# Designing a minibinder against gamma-glutamylcyclotransferase

Our target is gamma-glutamylcyclotransferase from Gammaproteobacteria, an enzyme that releases 5-oxoproline from gamma-glutamyl compounds. The sequence may be one domain of it.

Target: MQIACLGWGSLIWNQDNLPLSSGWNSDGPNLPIEFARESADGRMTLVLLDDAKQSTALWAILSATDIEIAKADLAKREGVSENNIKYSIGYWESNSGMSHGTCSEEISRWALEKELDGVVWTNLKYGFQSARGKLPTLAGVIEHLNGLSPEKKCVAEEYVRKTPVQVRTEFRNELENKLGWLPVNGNA

The binder is an 88-residue minibinder, and this was the first working design.

Starting binder: MSLKKVLEEFLNGLDVDLQLIARGKLGTEEEVEELIEEFKNSDDPFVRAAAEILQDALNIRKAGEKFDYAERKDYYLSEFAKIWKEKQ

Predicted complex (target, then binder):
């Protein structure tokens, strides 16, 4: 049973303790992705966002061969508690046809073309910490980032700049133009 | 009013009560457990689905975590929509 994990952000350069049995492949599904979630440390992080510009996600094969283990492994890497796995971890499984998460139909079609038996991905909600479920504006994101302490702003800049070049979003274009946060080395 | 809109309004009306349950401000654990058991045994699949929502709030309470409704709303909507489609 081959189960993939999708990636579009820090998983690509920092998989931490997520057990992978392959490297990251750059021909994942086209998905609506945006820097629309404020993390606990103040970074603006990437999430799936309906109506956002499409970007090509990356993917890797997990060491896990069971979908429940795969969900738990991703949750552990992401700091998602057991109580939140079914909400914050998206999945699709070929054998059952069961799925959950934003873009699950698009992801399942891609996975069938790749002859995969399952897929997991992060299914976190957009919004600032004080306003989950409300879509941030570009102006609000820039104001937030400019209001960060120098240390937090450096970490937030690193996240945006290390994001693979193939993940090209509307907010990313503006962060490059207005803050100078260009991709690091262009090495996707 | 669309079905999605009706379900969203219903679930949004529960948000405050679910947060109070999860923070230990509404219902003892025993009272919530008794209600969950009653809902699980209902002949109505929507009531059985509501038992899961109550269990979520109780689990969050026991873990000392914050109940984040925005992270859960889409899951609840999806589950209710599946039940609706099955009754068609």
């Amino acid at each position: 049973m081959q189960i993939a994990c999708l990636g579009w952000g820090s998983l690509i350069w920092n998989q931490d303790n997520l057990p992978l049995s392959s490297g990251w492949n750059s021909d994942g599904p086209n998905l609506p992705i945006e820097f629309a979630r404020e993390s606990a440390d103040g970074r603006m992080t990437l999430v799936l966002l309906d109506d956002a510009k499409q970007s090509t996600a990356l993917w890797a094969i997990l060491s896990a061969t069971d979908i429940e283990i795969a969900k738990a492994d991703l949750a552990k890497r992401e700091g998602v508690s057991e109580n939140n796995i079914k909400y914050s971890i998206g999945y699709w499984e070929s054998n059952s046809g069961m799925s959950h998460g934003t873009c699950s139909e698009e992801i399942s079609r891609w996975a069938l073309e790749k002859e995969l038996d399952g897929v997991v991905w992060t299914n976190l909600k957009y919004g600032f910490q004080s306003a989950r479920g409300k879509l941030p504006t570009l102006a609000g994101v820039i104001e937030h980032l400019n209001g960060l302490s120098p240390e937090k702003k450096c970490v937030a800049e690193e996240y945006v700049r290390k994001t693979p070049v193939q993940v090209r979003t509307e907010f990313r274009n503006e962060l490059e133009n207005k803050l100078g946060w260009l991709p690091v080395n262009g090495n996707a | 009013m669309s079905l999605k809109k009706v379900l969203e309004e219903f679930l949004n009306g529960l948000d405050v009560d679910l947060q109070l349950i999860a923070r230990g401000k509404l219902g003892t654990e025993e009272e919530v457990e008794e209600l969950i058991e009653e809902f699980k045994n209902s002949d109505d699949p929507f009531v059985r689905a509501a038992a899961e929502i109550l269990q979520d709030a109780l689990n969050i309470r026991k873990a000392g975590e914050k109940f984040d409704y925005a992270e859960r709303k889409d899951y609840y909507l999806s589950e209710f929509a599946k039940i609706w489609k099955e009754k068609q």

Every structure and every binding outcome in this talk came from computation, not from the bench.

## The site

The target offers a polar, largely basic surface: N83, N84, K86 and Y87 on helices, R37, S99 and H100 on strands, and S81, L124, K125 and R132 in loops. The binder met it mostly with its third and fourth helices. Binder D56 paired with target K86, E71 with R37, and D74 with K125. Binder Y75 packed against target K86, Y87 and H100, while R72 hydrogen-bonded to N84 and lay on Y87. Binder I60 packed on N83, A70 on R132, and Y76 on Y87. In the loop between the helices, binder E65 hydrogen-bonded to S81.

## N to H at position 59, E to L at position 65

The first design changed N59, on the binder's third helix, to histidine and E65, in the loop, to leucine. The modelled interaction became far weaker, and the working design stayed as it was. N59 had only brushed target N83, but E65 had held a hydrogen bond to S81. Leucine's side chain cannot form one, which may have contributed. No reliable placement emerged, so the two substitutions can't be separated.

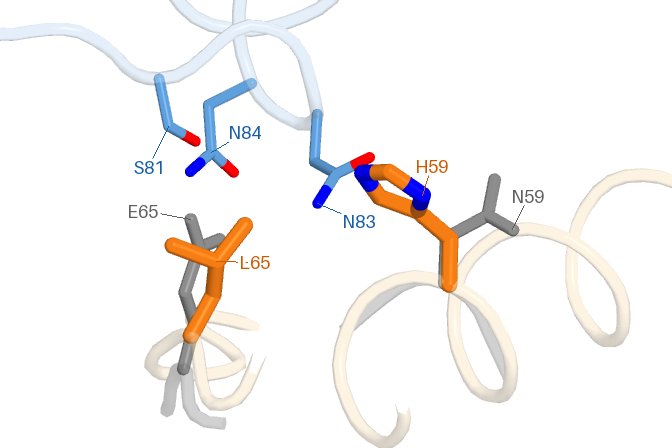
Binder substitutions N59H and E65L, laid onto the earlier pose, with the old side chains in gray, the new ones in orange and target S81, N83 and N84 in blue. Here and below, any dashes link polar atoms that lie close in one sampled model; the description keeps to bonds found in a majority of the models.

## A to Q at position 70, D to Q at position 74

Next, two fourth-helix residues both became glutamine. The predicted effect was strongly negative, so neither was kept. In the working design, A70 packed on target R132 and D74 formed a salt bridge with K125. Glutamine is neutral, so the loss of that charge pairing is a plausible reason, though the larger side chain at position 70 arrived in the same design.

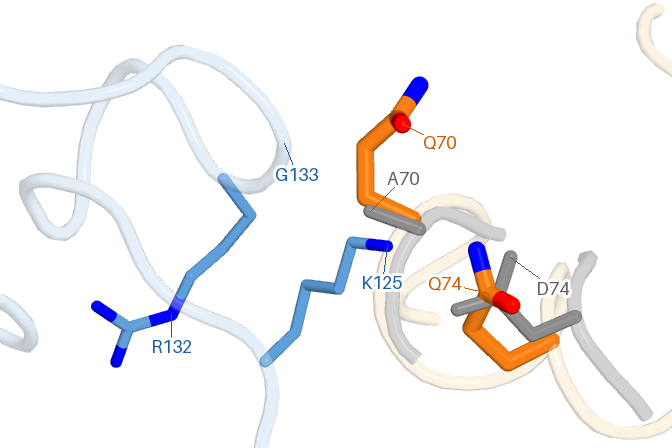
Binder substitutions A70Q and D74Q, laid onto the earlier pose, near target K125, R132 and G133.

## E to K at position 71, R to K at position 72

This design put lysine at two neighboring positions on the fourth helix. The modelled interaction was much weaker, and the working design was unchanged. E71 had paired with target R37 and hydrogen-bonded to the backbone of K125; R72 had reached N84 and Y87. Lysine at 71 reverses the charge beside basic target residues, probably an unfavorable change. The arginine-to-lysine swap keeps its charge, but this pair doesn't tell us its separate effect.

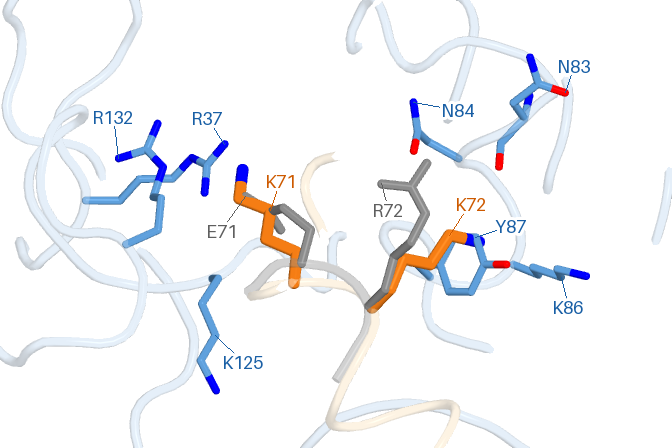
Binder substitutions E71K and R72K, laid onto the earlier pose, near target R37, N83, N84, K86, Y87, K125 and R132.

## D to A at position 15

Here a single residue changed on the first helix, away from the target. The predicted effect was positive, and alanine 15 was carried forward. Neither side chain had a steady contact with the target, and the model even lost the salt bridge between binder D56 and target K86. The contacts therefore don't explain the gain.

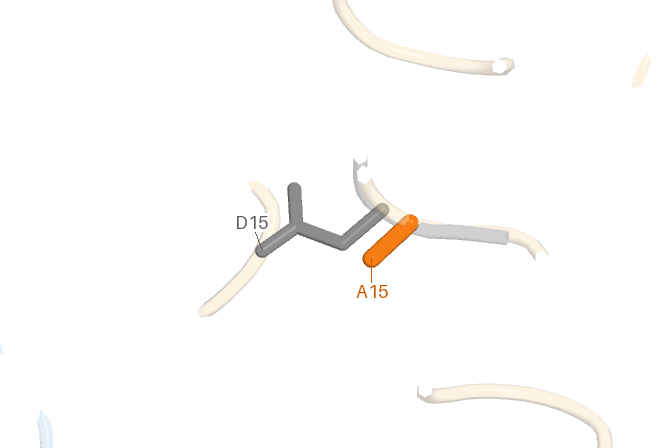
Binder substitution D15A, with no target residue close enough to be drawn.

## K to E at position 4, I to M at position 60

With alanine 15 in place, the next design changed K4 on the first helix and I60 on the third. The modelled interaction dropped sharply, and both substitutions were set aside. K4 had no steady target contact; I60 packed on target N83. Methionine is also hydrophobic, so nothing obvious condemns it, and the contacts leave the drop unexplained.

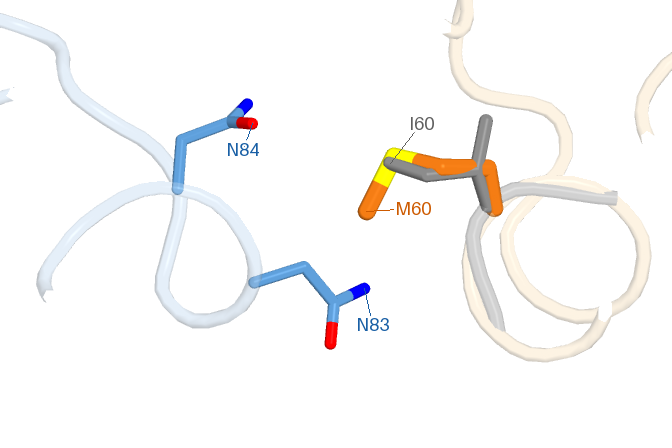
Binder substitution I60M near target N83 and N84.

## A to V at position 63, K to N at position 82

This design paired a third-helix substitution with one on the fourth helix. The predicted effect was heavily negative, and the working design stood. Both original residues were at the fringe: A63 lightly touched target N83, and K82 lightly touched S99. With such slight contacts and no dependable pose for the variant, the cause stayed open.

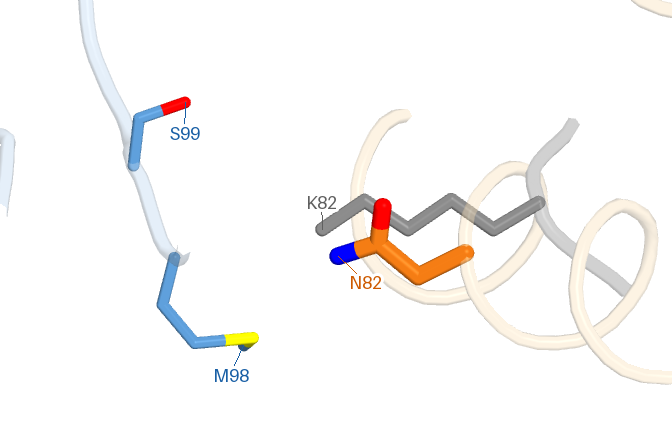
Binder substitution K82N near target M98 and S99.

## L to I at position 7, R to K at position 72

Lysine at 72 returned, this time beside isoleucine at position 7 on the first helix. The modelled interaction got weaker, though not drastically, and neither substitution was kept. L7 and its replacement made no steady target contact. Lysine 72 kept the hydrogen bond to target N84 and the packing on Y87, but lost arginine's bond to the backbone of N83. Elsewhere, binder D56 and E71 gained salt bridges with K86 and R132 while each lost some packing. That mixed picture gives no clear reason.

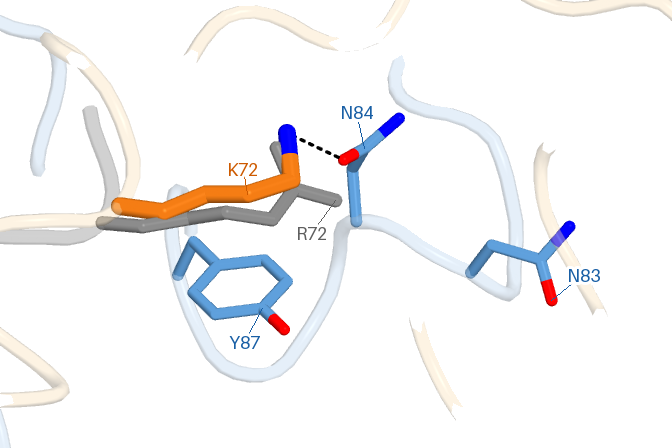
Binder substitution R72K near target N83, N84 and Y87.

## A to G at position 70

Now position 70 changed alone, from alanine to glycine. The predicted effect was negative, and alanine stayed. Where A70 had packed on target R132, glycine only grazed R132 and K125. Losing the methyl group probably cost useful contact. New salt bridges from binder D56 to K86 and from E71 to R132 did not make up for it in the prediction.

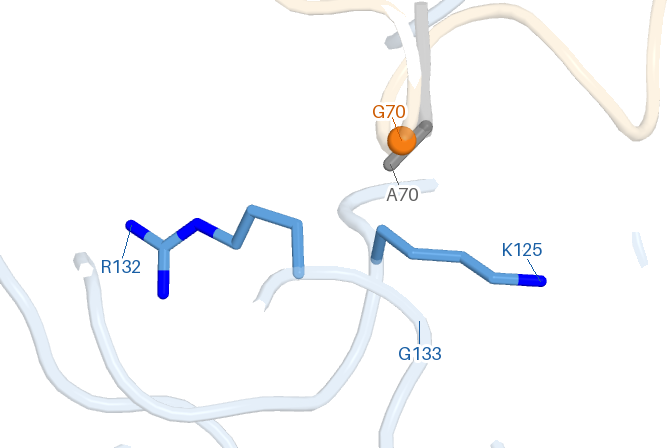
Binder substitution A70G near target K125, R132 and G133.

## A to V at position 63

Valine at 63 was now modelled by itself. The interaction again came out weaker, by a more moderate margin than when asparagine 82 came with it, and alanine was retained. Both side chains touched target N83 only lightly, and binder D56 even gained a salt bridge with K86. The listed contacts don't account for the loss, but valine was unfavorable here without any partner.

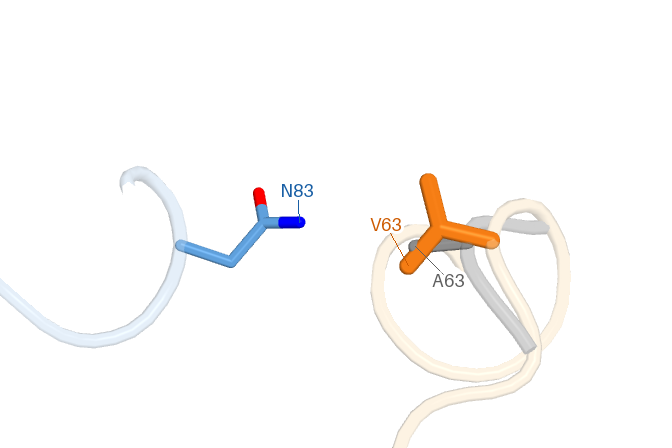
Binder substitution A63V near target N83.

## E to K at position 71, D to S at position 74

Two acidic residues on the fourth helix changed together. The modelled interaction became far weaker, and the working design kept both acids. E71 had paired with target R37, and D74 with K125. Lysine reverses one charge and serine removes the other, so poorer charge matching is the likely reason. The share owed to each is unknown.

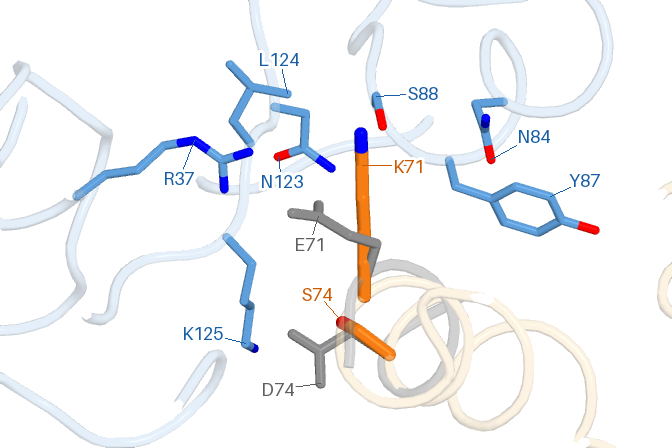
Binder substitutions E71K and D74S, laid onto the earlier pose, near target R37, N84, Y87, S88, N123, L124 and K125.

## E to K at position 65

This design changed only the loop residue E65, to lysine. The predicted effect was strongly negative, and glutamate remained. It had been hydrogen-bonding to target S81 and N83. Lysine brings a positive charge to a largely basic site, which may be what the model disfavored. With no partner present, the drop belongs to this substitution.

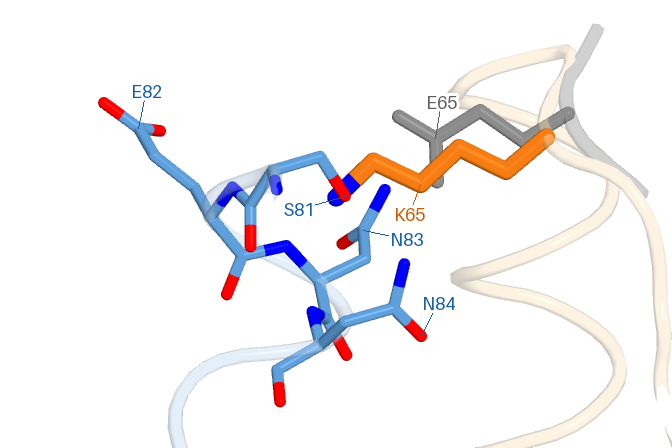
Binder substitution E65K, laid onto the earlier pose, near target S81, E82, N83 and N84.

## R to K at position 72, Y to M at position 76

Lysine 72 came back once more, now with methionine at 76, one helical turn along. The modelled interaction got stronger, and both substitutions joined the working design. Lysine 72 again held target N84 and Y87, while methionine 76 touched Y87 more lightly than tyrosine had. Binder E52 and D56 both gained salt bridges with K86, and E71 gained one with R132. Those added charge pairs may explain the improvement. Since lysine 72 had fared worse beside isoleucine 7, its value seems to depend on its company.

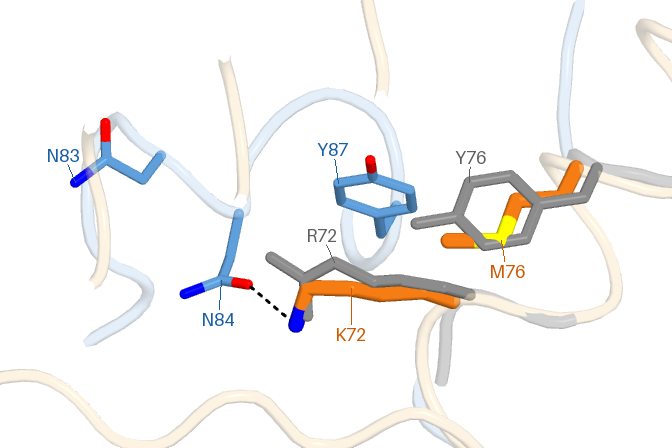
Binder substitutions R72K and Y76M near target N83, N84 and Y87.

## Y to W at position 75

One aromatic residue replaced another on the fourth helix. The predicted effect was severely negative, and tyrosine stayed. Y75 packed against target K86, Y87 and H100. Tryptophan is aromatic too, but bulkier, and may not fit that space.

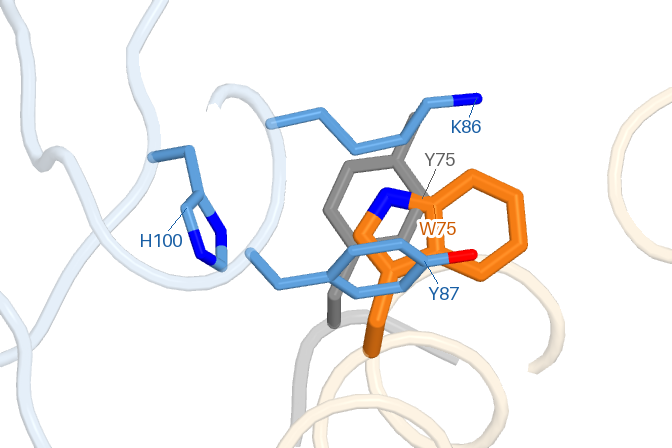
Binder substitution Y75W, laid onto the earlier pose, near target K86, Y87 and H100.

## E to D at position 65, A to L at position 70

The loop glutamate became aspartate while alanine 70 became leucine. The modelled interaction weakened greatly, and neither was adopted. E65 bonded to target S81 and N83; A70 packed on R132. Aspartate keeps the charge on a shorter side chain, and leucine adds bulk. Either change could have mattered.

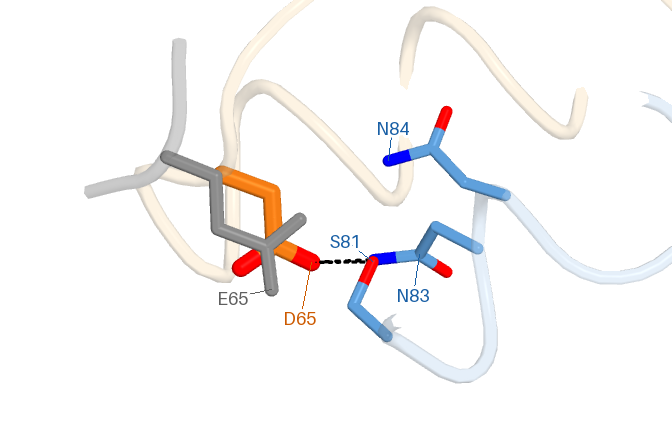
Binder substitution E65D near target S81, N83 and N84.

## I to L at position 60, K to Y at position 72

This design altered a hydrophobic residue on the third helix and the recently adopted lysine on the fourth. The predicted effect was very negative, and the working design held. I60 packed on target N83, and K72 contacted N84 and Y87. Tyrosine gives up lysine's positive charge, a possible cause, but leucine's part can't be excluded.

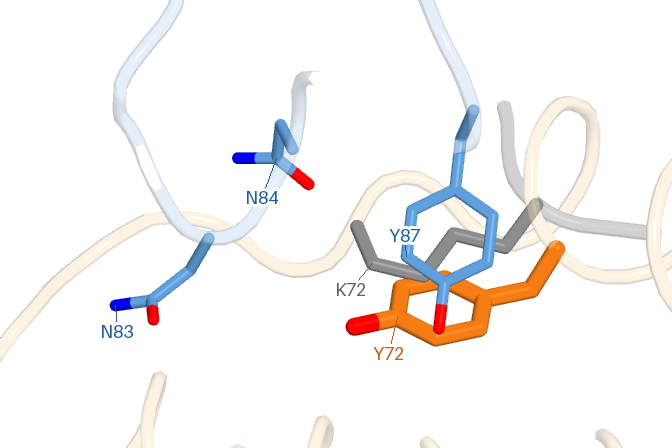
Binder substitution K72Y near target N83, N84 and Y87.

## K to Y at position 72, Y to K at position 75

In effect, lysine and tyrosine traded places. The modelled interaction was far weaker again, and both residues stayed where they were. K72 had served target N84 and Y87, and Y75 had packed on K86, Y87 and H100. Lysine at 75 lacks an aromatic ring and puts positive charge near K86, a likely penalty.

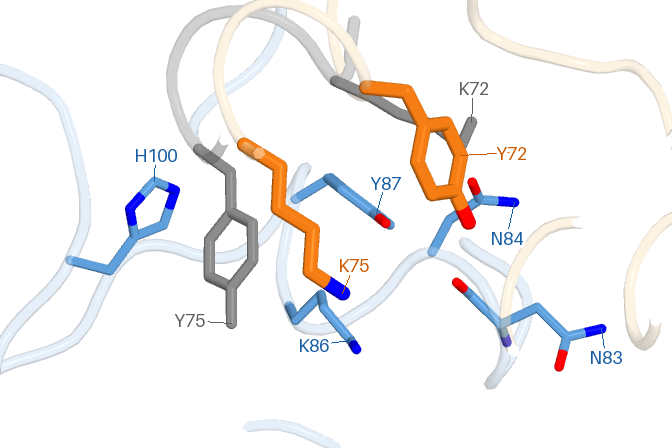
Binder substitutions K72Y and Y75K, laid onto the earlier pose, near target N83, N84, K86, Y87 and H100.

## K to L at position 87

This substitution sat near the end of the binder, beyond steady contact with the target. The predicted effect was nonetheless strongly negative, and lysine was kept. No interface contact explains it.

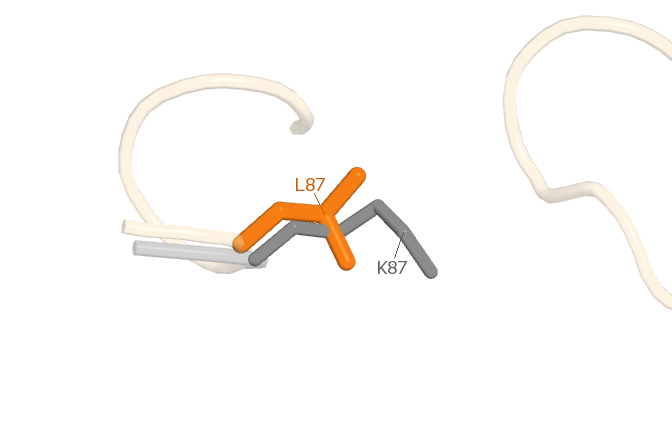
Binder substitution K87L, laid onto the earlier pose, with no target residue close enough to be drawn.

## R to S at position 23, I to M at position 60

Methionine 60 reappeared, this time with serine at 23 on the first helix. The modelled interaction got stronger, and both substitutions entered the working design. Position 23 had no steady target contact before or after, and methionine packed on target N83 just as isoleucine had. The contacts don't explain the gain or divide the credit. They do show that methionine 60 can be accommodated, so the earlier failure beside glutamate 4 can't be pinned on methionine alone.

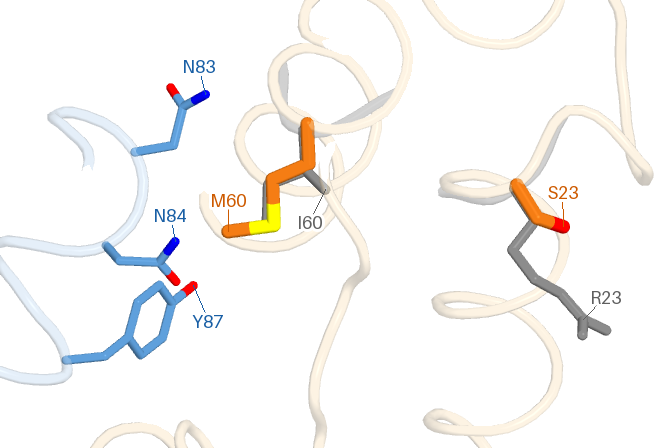
Binder substitutions R23S and I60M near target N83, N84 and Y87.

## The final design

That last design was the best overall. It carried D15A, R23S, I60M, R72K and Y76M, and its predicted interaction was far stronger than the starting design's.

Final binder: MSLKKVLEEFLNGLAVDLQLIASGKLGTEEEVEELIEEFKNSDDPFVRAAAEILQDALNMRKAGEKFDYAEKKDYMLSEFAKIWKEKQ

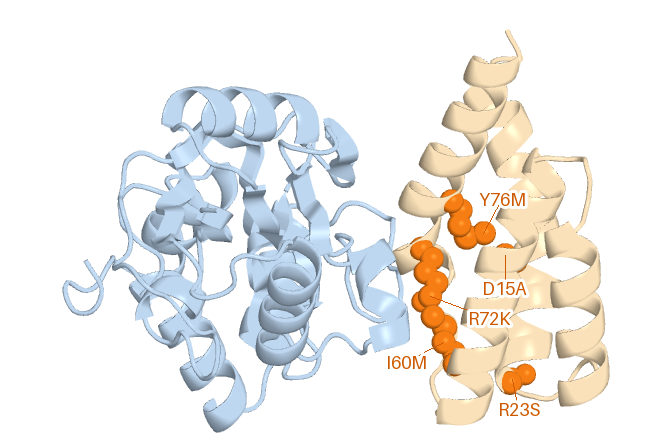
The whole final complex, with the target in pale blue, the binder in pale orange and the side chains that differ from the start as orange spheres.

## What this target wants from a binder

The predictions favor acids facing the target's basic residues: binder D56 toward K86, E71 toward R37 and R132, and D74 toward K125. Replacements at 71 and 74 always came with partners, so their individual costs remain uncertain. Glutamate at 65 has firmer support: lysine alone did badly, and leucine and aspartate failed in company.

Position 75 favors tyrosine, packed among K86, Y87 and H100; even tryptophan was predicted to be much worse. At 72, a long, positively charged side chain suits N84 and Y87, with lysine in the best design, though its benefit varied with its partners. Tyrosine there failed twice, both times in company.

Small side chains suit positions 63 and 70. Alanine beat valine at 63 and glycine at 70, while larger residues at 70 failed only in paired designs. Position 60 favors a hydrophobic residue against N83, with methionine in the final design. Methionine also works at 76, at least beside lysine 72.

The predictions advise against adding positive charge at 65 or, more tentatively, at 71 and 75. They also warn against treating distant positions as neutral: D15A helped and K87L hurt, and the interface contacts explain neither.